Mutating a minibinder against proteasome subunit beta

An isoleucine on a loop of the target lay between two helices of the starting binder, touched by side chains from both. The target was proteasome subunit beta from the TACK group of archaea, and the binder was a 92-residue minibinder. All structures and outcomes described here came from computational prediction, and none from experiment.

The target sequence was: MKPEVGSRILHGTTTVAIKFKDGVVLAADKRATAGYYIAHKKVRKIAKIDDKAALTISGLVADAQMLADIVKAEIEYYKLTANKDLTIKSMASILSNVIFSRARILPYIVQLIVAGYDSEPRIYTLDWFGTVTEEKYVATGSGSPIAISIIETSYRDDLSLHEALAIAVKAVNAAMKRDVASGEGIDVVAVTKEGYREFSKEEIEKVISNMGKKGL

The starting binder sequence was: SKEFFKDMTYDDFFDVAAQIKNLVNEAEDEDFTVEEFIAEAEKLAEENPNSKELFEDYIEEVKKEKPKTHKQIKRVFSAFMMKEYPELKKAQ

In silico complex, binder last:
Amino acid sequence: MKPEVGSRILHGTTTVAIKFKDGVVLAADKRATAGYYIAHKKVRKIAKIDDKAALTISGLVADAQMLADIVKAEIEYYKLTANKDLTIKSMASILSNVIFSRARILPYIVQLIVAGYDSEPRIYTLDWFGTVTEEKYVATGSGSPIAISIIETSYRDDLSLHEALAIAVKAVNAAMKRDVASGEGIDVVAVTKEGYREFSKEEIEKVISNMGKKGL
Amino acid sequence: SKEFFKDMTYDDFFDVAAQIKNLVNEAEDEDFTVEEFIAEAEKLAEENPNSKELFEDYIEEVKKEKPKTHKQIKRVFSAFMMKEYPELKKAQ
Repeated sequence: MKPEVGSRILHGTTTVAIKFKDGVVLAADKRATAGYYIAHKKVRKIAKIDDKAALTISGLVADAQMLADIVKAEIEYYKLTANKDLTIKSMASILSNVIFSRARILPYIVQLIVAGYDSEPRIYTLDWFGTVTEEKYVATGSGSPIAISIIETSYRDDLSLHEALAIAVKAVNAAMKRDVASGEGIDVVAVTKEGYREFSKEEIEKVISNMGKKGL
Repeated sequence: SKEFFKDMTYDDFFDVAAQIKNLVNEAEDEDFTVEEFIAEAEKLAEENPNSKELFEDYIEEVKKEKPKTHKQIKRVFSAFMMKEYPELKKAQ
């Protein structure tokens, strides 16, 4: 039985989110399972839900995509009716309510990170019950113990963008047992007061190269 | 108590949960009988030897509850998740 795109299960990968002085950085291994990568191209694990917010996709792709679509619609509705932006905590709360409402019927099989910038950098995790936890940094997925160990070694509250990028990439590469210099196959985004920014492979590799010279 | 939870990651647990949910949805879409649903769930258990015990526990719950509708099959799955996830957390 070959699942359709929406029924795909994202597993065996690692996603991280890290606060820094001016925002948040998210990084994820682009690869799904080997079958997903070869047959269906890469599945994006970091979804933009707002100009100042990201949501990670994990578990069942259809469930995560539905939740992303719901929160995007709610964010847009709020902007139009209240003429102001939602906080990141409010976005997490919307998702929590949706997840909890389905938990006793047919649960969403997801683990989510909602991260972004409202007046400060914010990171929240949601479990499949809709429990919301605020974090300074977090990892999800099979490599999360390794990724967390890497982040904890270097984490400071006053990290710069470049420092946070390097830590995030190093953590994902270490969790996937790849060369720390590799920018191949990693999605990286930053969210600051300036907005949502995606990084190219070349930008990622340059960050890794510079941090290697500094001994990170 | 479930000894195999000691060796099961959260990722393993959610993989099992996701596969069962996919089967629950397929069973509704294709209008499986309960017997057909159980047979397919048994195939999933055999295909996943590292997680076989959790699939088997779900199958036993279905057999015990004897659902007659797809809504009831969904409810058995939801109840199973609510029961087992806290037990996995305790074993971590």

That isoleucine was Ile109. The binder's second helix ran past it and along the target's Ser7, Ile9, His11 and Leu60, while the fifth helix faced the stretch from Arg104 to Pro107 and the aromatic pair Trp128 and Phe129. Each trial changed the running best, which at first was the starting design.

The first trial put aspartate in place of the binder's Met82, a fifth-helix residue that rested against the target's Arg104 and Phe129. The variant was predicted to bind far less strongly and was set aside. Aspartate only grazed the target's Ala103 and Trp128, and the binder's Asn22 lost its hold on the target's Ser7. A short, charged side chain probably could not replace the nonpolar surface of methionine.

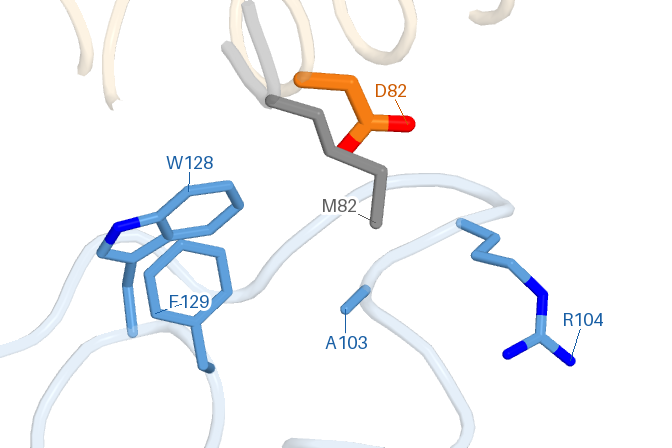
Aspartate (orange) in place of the binder's Met82 (gray), with the target's Ala103, Arg104, Trp128 and Phe129 in blue. Throughout, dashed lines are the polar contacts of just the one model drawn; the text follows the consensus of the predictions, so the two can differ.

The second trial put leucine in place of Phe14, on the binder's second helix, where the ring touched the target's Ile109 and Trp128. In the model, this made the binder stickier toward the target, and the variant became the running best. Leucine lay against the target's Ile109 and Val110, while the binder's Tyr10 gained contact with Gln111 and hydrogen bonds to the backbone of Val110 and Trp128. The smaller side chain may have let Tyr10 settle in, outweighing the backbone hydrogen bonds that the binder's Asp11 and Ser78 lost to Gly12 and Ile105.

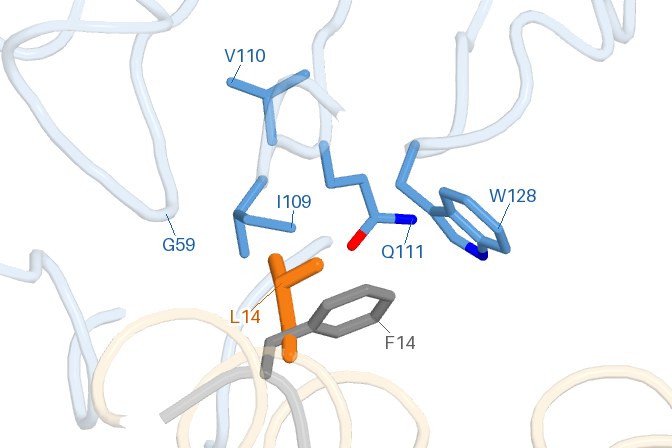
Leucine in place of Phe14, with the target's Ile109, Val110, Gln111 and Trp128.

Next came arginine in place of Tyr85, on the binder's fifth helix. In the running best, this tyrosine hydrogen-bonded to the target's Asp127 and leaned on Trp128. The variant was expected to bind less tightly, so tyrosine stayed. Arginine reached the target's Trp128 and Phe129 but made no bond to Asp127 despite their opposite charges, and the binder's Tyr10 lost its bond to Val110. The rigid ring probably positioned a polar group better than a flexible chain could.

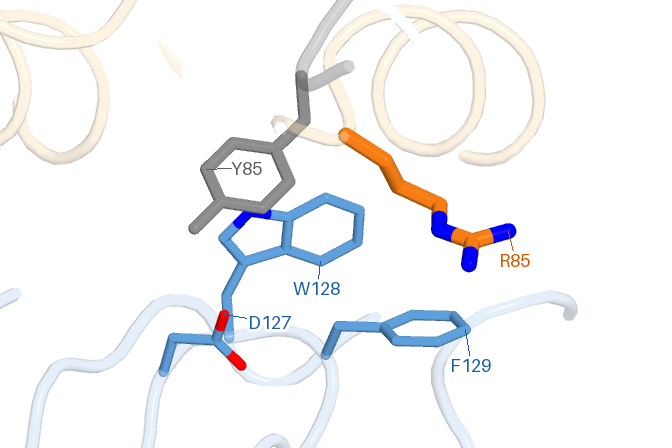
Arginine in place of Tyr85, with the target's Asp127, Trp128 and Phe129.

The fourth trial placed glutamate at the binder's Asp12, a second-helix residue that only brushed the target's His11. Predicted binding was about as strong as before, and the running best was unchanged. Glutamate found no lasting partner, although the binder's Leu14 picked up the target's Gly59. Exchanging one acid for another at the rim apparently mattered little.

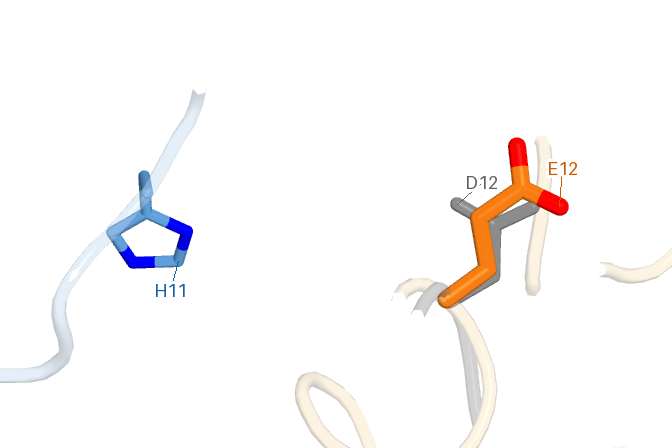
Glutamate in place of Asp12, with the target's His11.

The fifth trial put valine in place of Ala17, whose methyl group pointed from the binder's second helix onto the target's Ile109. The mutation left the modelled binder much less sticky and was dropped. Valine still touched Ile109, and no other contact changed, so the contacts did not explain the loss. Crowding was one possibility, and another was that valine, which branches next to the backbone, suits a helix less well than alanine.

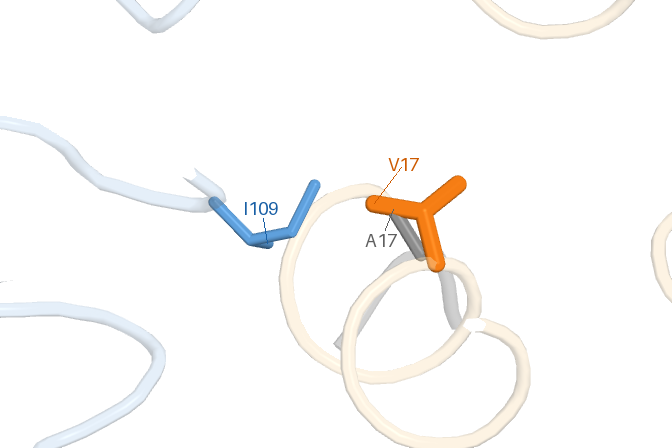
Valine in place of Ala17, with the target's Ile109.

Glutamate was then tried in place of the binder's Asp15, which lay on the second helix against the target's His11. This variant was computed to bind about as tightly as the running best and was not kept. Glutamate retained the contact and added a hydrogen bond to His11. Such a bond may bring little where water can satisfy both partners equally well.

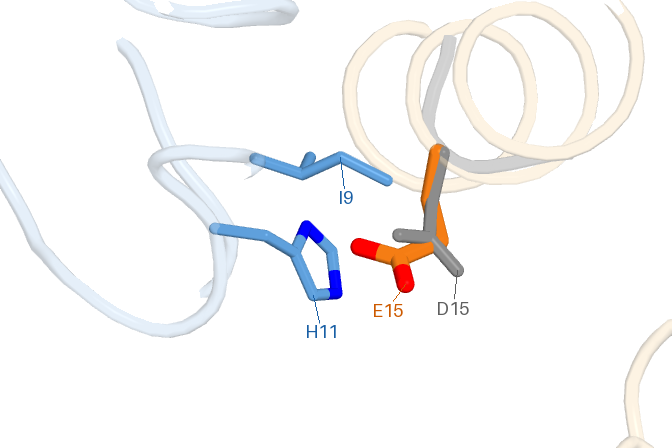
Glutamate in place of Asp15, with the target's Ile9 and His11.

The seventh trial put leucine in place of Ala17, the binder's second-helix neighbor of the target's Ile109. The prediction was for far weaker binding, and alanine remained. Leucine touched Ile109, and the binder's Met81 gained the target's Pro107 and Ile109, but its Tyr10 lost the bond to Trp128 and its Asn22 left Ser7. Because leucine is comfortable in helices, bulk seemed the likelier problem it shared with valine.

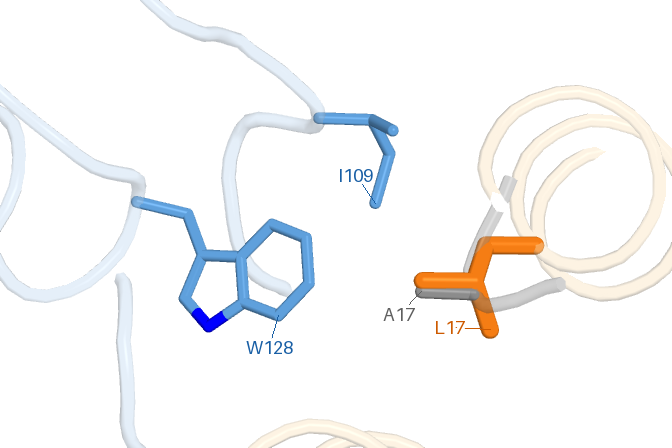
Leucine in place of Ala17, with the target's Ile109 and Trp128.

Farther along the binder's second helix, leucine went in place of Val24, which scarcely reached the target's Leu106. In the model, the binder became neither more nor less sticky to any clear degree, and valine was retained. Leucine made the same glancing contact, suggesting that this position lay too far out for an extra carbon to count.

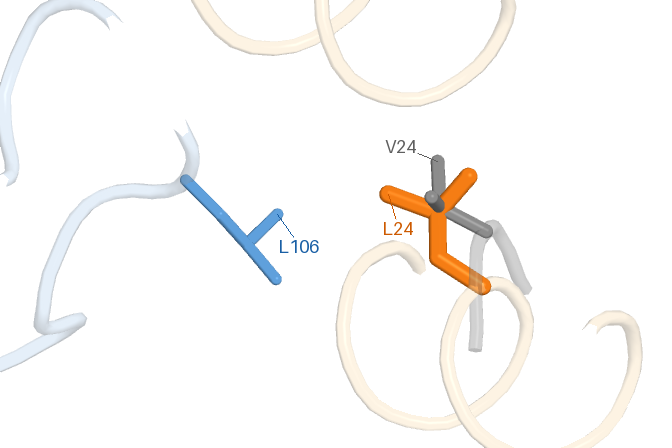
Leucine in place of Val24, with the target's Leu106.

The ninth trial put isoleucine in place of the binder's Lys21. From the second helix, this lysine ran along the target's Leu60, Leu106 and Ile109, formed a salt bridge with Asp63 and hydrogen-bonded to the backbone of Pro107. The variant was predicted to bind far less tightly than the running best and was discarded. It could not be placed reliably on the target, so its contacts were unknown. Lysine probably fitted because it combined a long nonpolar stem with a charged tip, and isoleucine offered neither the reach nor the charge.

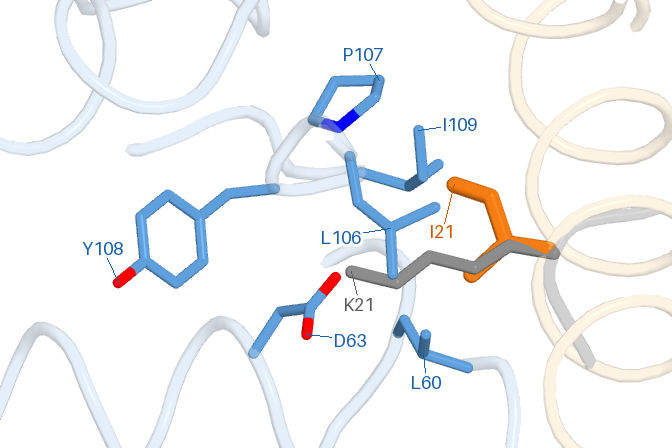
Isoleucine in place of Lys21, overlaid on the earlier design's pose, with the target's Leu60, Asp63, Leu106, Pro107 and Ile109.

Leucine next went in place of Ala18, a second-helix residue of the binder that sat among the target's Ile9, Leu60 and Ile109. Binding was expected to be much weaker, and the mutation was not carried forward. No trustworthy arrangement of the complex emerged. Although the surroundings were hydrophobic, they probably had room for little more than a methyl group.

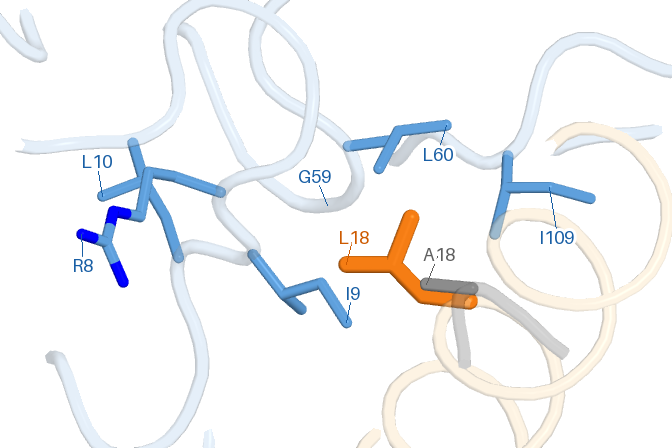
Leucine in place of Ala18, overlaid on the earlier design's pose, with the target's Ile9, Gly59, Leu60 and Ile109.

The eleventh trial put isoleucine in place of Ser78, on the binder's fifth helix, which touched the target's Arg104 and hydrogen-bonded to its backbone. The change made the binder far less sticky in the model, so serine stayed. Isoleucine met the target's Arg104 and Ile105 but had no hydroxyl for the bond, and the binder's Asn22 lost its close fit against Ser7. Added nonpolar contact apparently did not repay the loss of a small polar partner for the backbone.

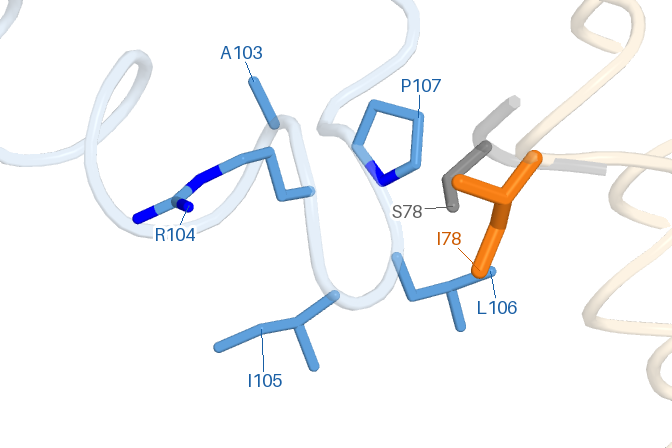
Isoleucine in place of Ser78, with the target's Ala103 through Pro107.

One turn earlier on that helix, tyrosine was tried in place of Lys74, which lay against the target's Leu106. The variant was computed to bind much less tightly than the running best and was set aside. Its position on the target was too uncertain for contacts to explain the result. A broad, stiff ring may have been unable to fit where the slender lysine did.

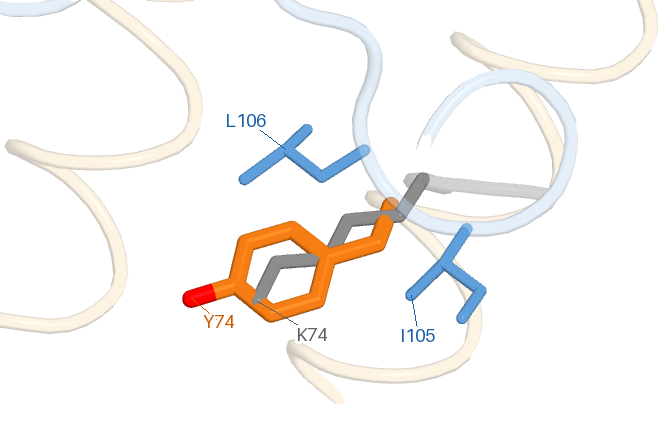
Tyrosine in place of Lys74, with the target's Ile105 and Leu106.

The thirteenth trial put glutamate in place of the binder's Phe77, whose ring extended from the fifth helix over the target's Leu106, Pro107 and Ile109. The variant was predicted to bind far less strongly, and phenylalanine was kept. The model settled on no dependable way of docking it. The likely cost was removing a large nonpolar surface and bringing a charge onto a hydrophobic patch.

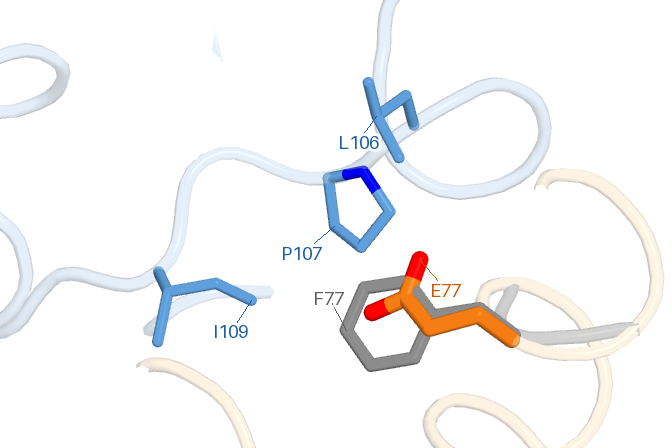
Glutamate in place of Phe77, overlaid on the earlier design's pose, with the target's Leu106, Pro107 and Ile109.

Methionine then went in place of Ala18, the binder's second-helix contact with the target's Ile9, Leu60 and Ile109. This rendered the modelled binder much less sticky, and the running best stood. Methionine touched Gly59, Leu60 and Ile109 but not Ile9, the binder shifted on the target, and its Asn22 lost the hydrogen bond to Ser7. Together with leucine, this suggested that even a flexible side chain was too large here.

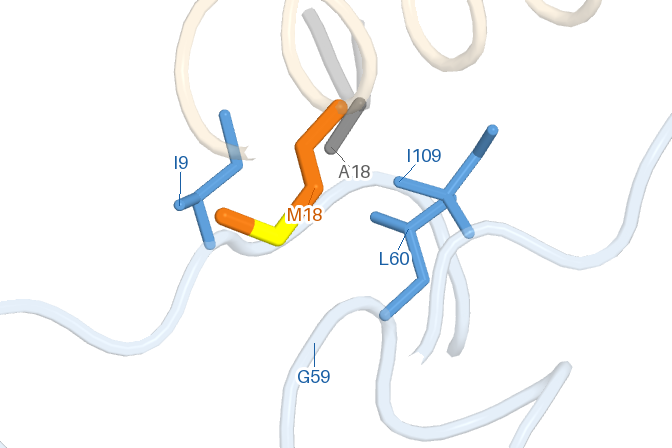
Methionine in place of Ala18, with the target's Ile9, Gly59, Leu60 and Ile109.

The fifteenth trial put methionine in place of Tyr85, the binder's fifth-helix partner for the target's Asp127 and Trp128. The variant was expected to bind less tightly than the running best and was dropped. Methionine kept Trp128 but lost the bond to Asp127. The binder's Tyr10 also lost its bond to the target's Val110, and its Leu14 left Ile109 and Val110. As with arginine, touching Trp128 seemed insufficient without tyrosine's ring and hydroxyl.

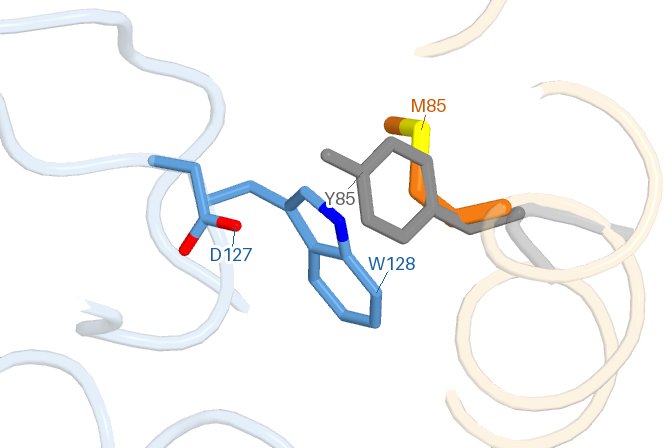
Methionine in place of Tyr85, with the target's Asp127 and Trp128.

Arginine was next tried in place of the binder's Met81, which rested on the target's Trp128 from the fifth helix. Predicted binding was far weaker, so methionine remained. Yet arginine touched the target's Ala103, Pro107, Trp128 and Phe129 and hydrogen-bonded to the backbone of Ala103 and Trp128. The binder's Phe13 and Ala17 also reached Trp128, while its Met82 left it. These mostly richer contacts did not explain the outcome, though burying a charge without an acidic partner may have cost more than they returned.

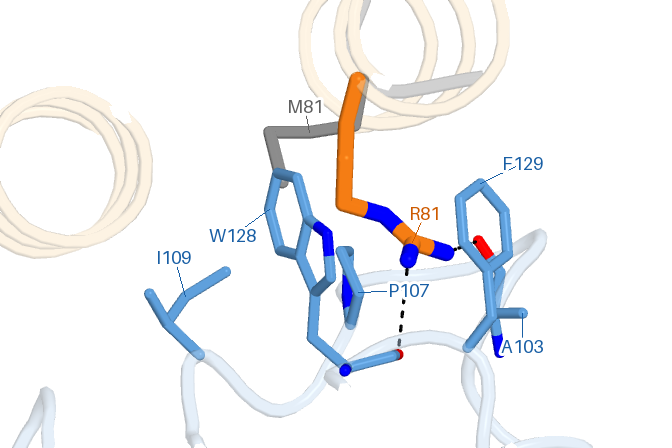
Arginine in place of Met81, with the target's Ala103, Pro107, Trp128 and Phe129.

The seventeenth trial put glycine in place of Ala17, where the binder's second helix met the target's Ile109. In the model, this made the binder stickier, and the variant became the running best, with Leu14 retained. Glycine hardly touched Ile109, and the binder's Asp11 regained its hydrogen bond to the backbone of the target's Gly12. Glycine usually destabilizes a helix, but removing the methyl group may have let this one sit closer, consistent with the large penalties for valine and leucine.

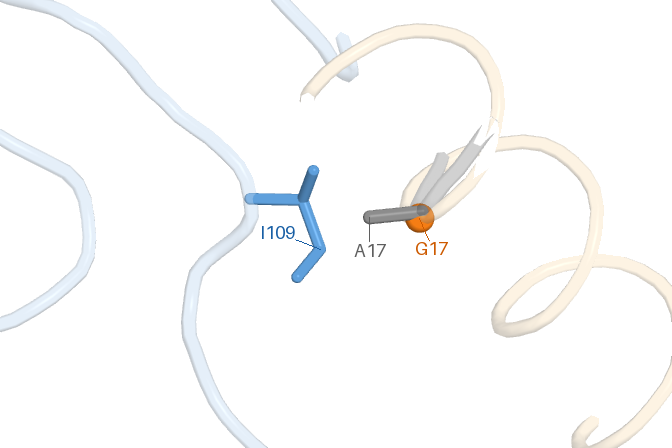
Glycine in place of Ala17, with the target's Ile109.

The eighteenth trial put serine in place of Asp15, the binder's second-helix residue beside the target's His11. The variant was computed to bind about as tightly as the running best and was not adopted. Serine kept the contact with His11. Since glutamate had also made little difference, neither charge nor length appeared to matter much here.

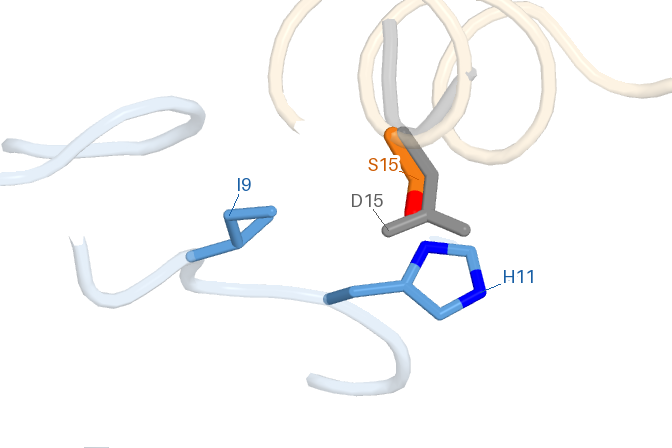
Serine in place of Asp15, with the target's Ile9 and His11.

The best design overall carried leucine in place of Phe14 and glycine in place of Ala17. It was predicted to bind far better than the starting design, and its interface was modelled with confidence.

Its sequence was: SKEFFKDMTYDDFLDVGAQIKNLVNEAEDEDFTVEEFIAEAEKLAEENPNSKELFEDYIEEVKKEKPKTHKQIKRVFSAFMMKEYPELKKAQ

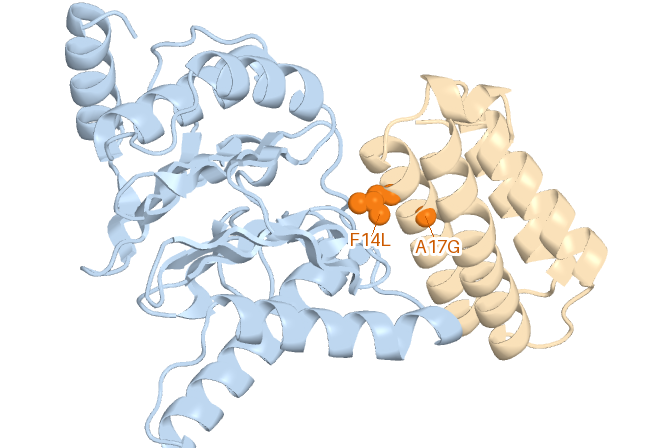
The whole final complex, with the target in pale blue, the binder in pale orange and the side chains that differ from the start as orange spheres.

The predictions favored a binder that left room for the target's Ile109 and its hydrophobic neighbors. On the binder's second helix, that meant leucine over phenylalanine at position 14, glycine at 17 and alanine at 18, with larger side chains avoided at the latter two. Lysine suited position 21, where it could both cover nonpolar surface and pair with the target's Asp63. The binder's Tyr10, Asp11 and Asn22 hydrogen-bonded to the target's backbone, though none was itself mutated.

On the binder's fifth helix, the predictions favored a slender lysine at 74, a nonpolar ring at 77, a small hydrogen-bonding serine at 78, methionines at 81 and 82 against the target's aromatic pair, and tyrosine at 85 to reach its Asp127. Each of these preferences rested on only one or two alternatives. The changes tried at the binder's rim positions 12, 15 and 24 made little difference. What the predictions most disfavored was adding bulk where the fit was close, putting charge in place of nonpolar contacts, and trading a well-placed polar group for a purely hydrophobic one.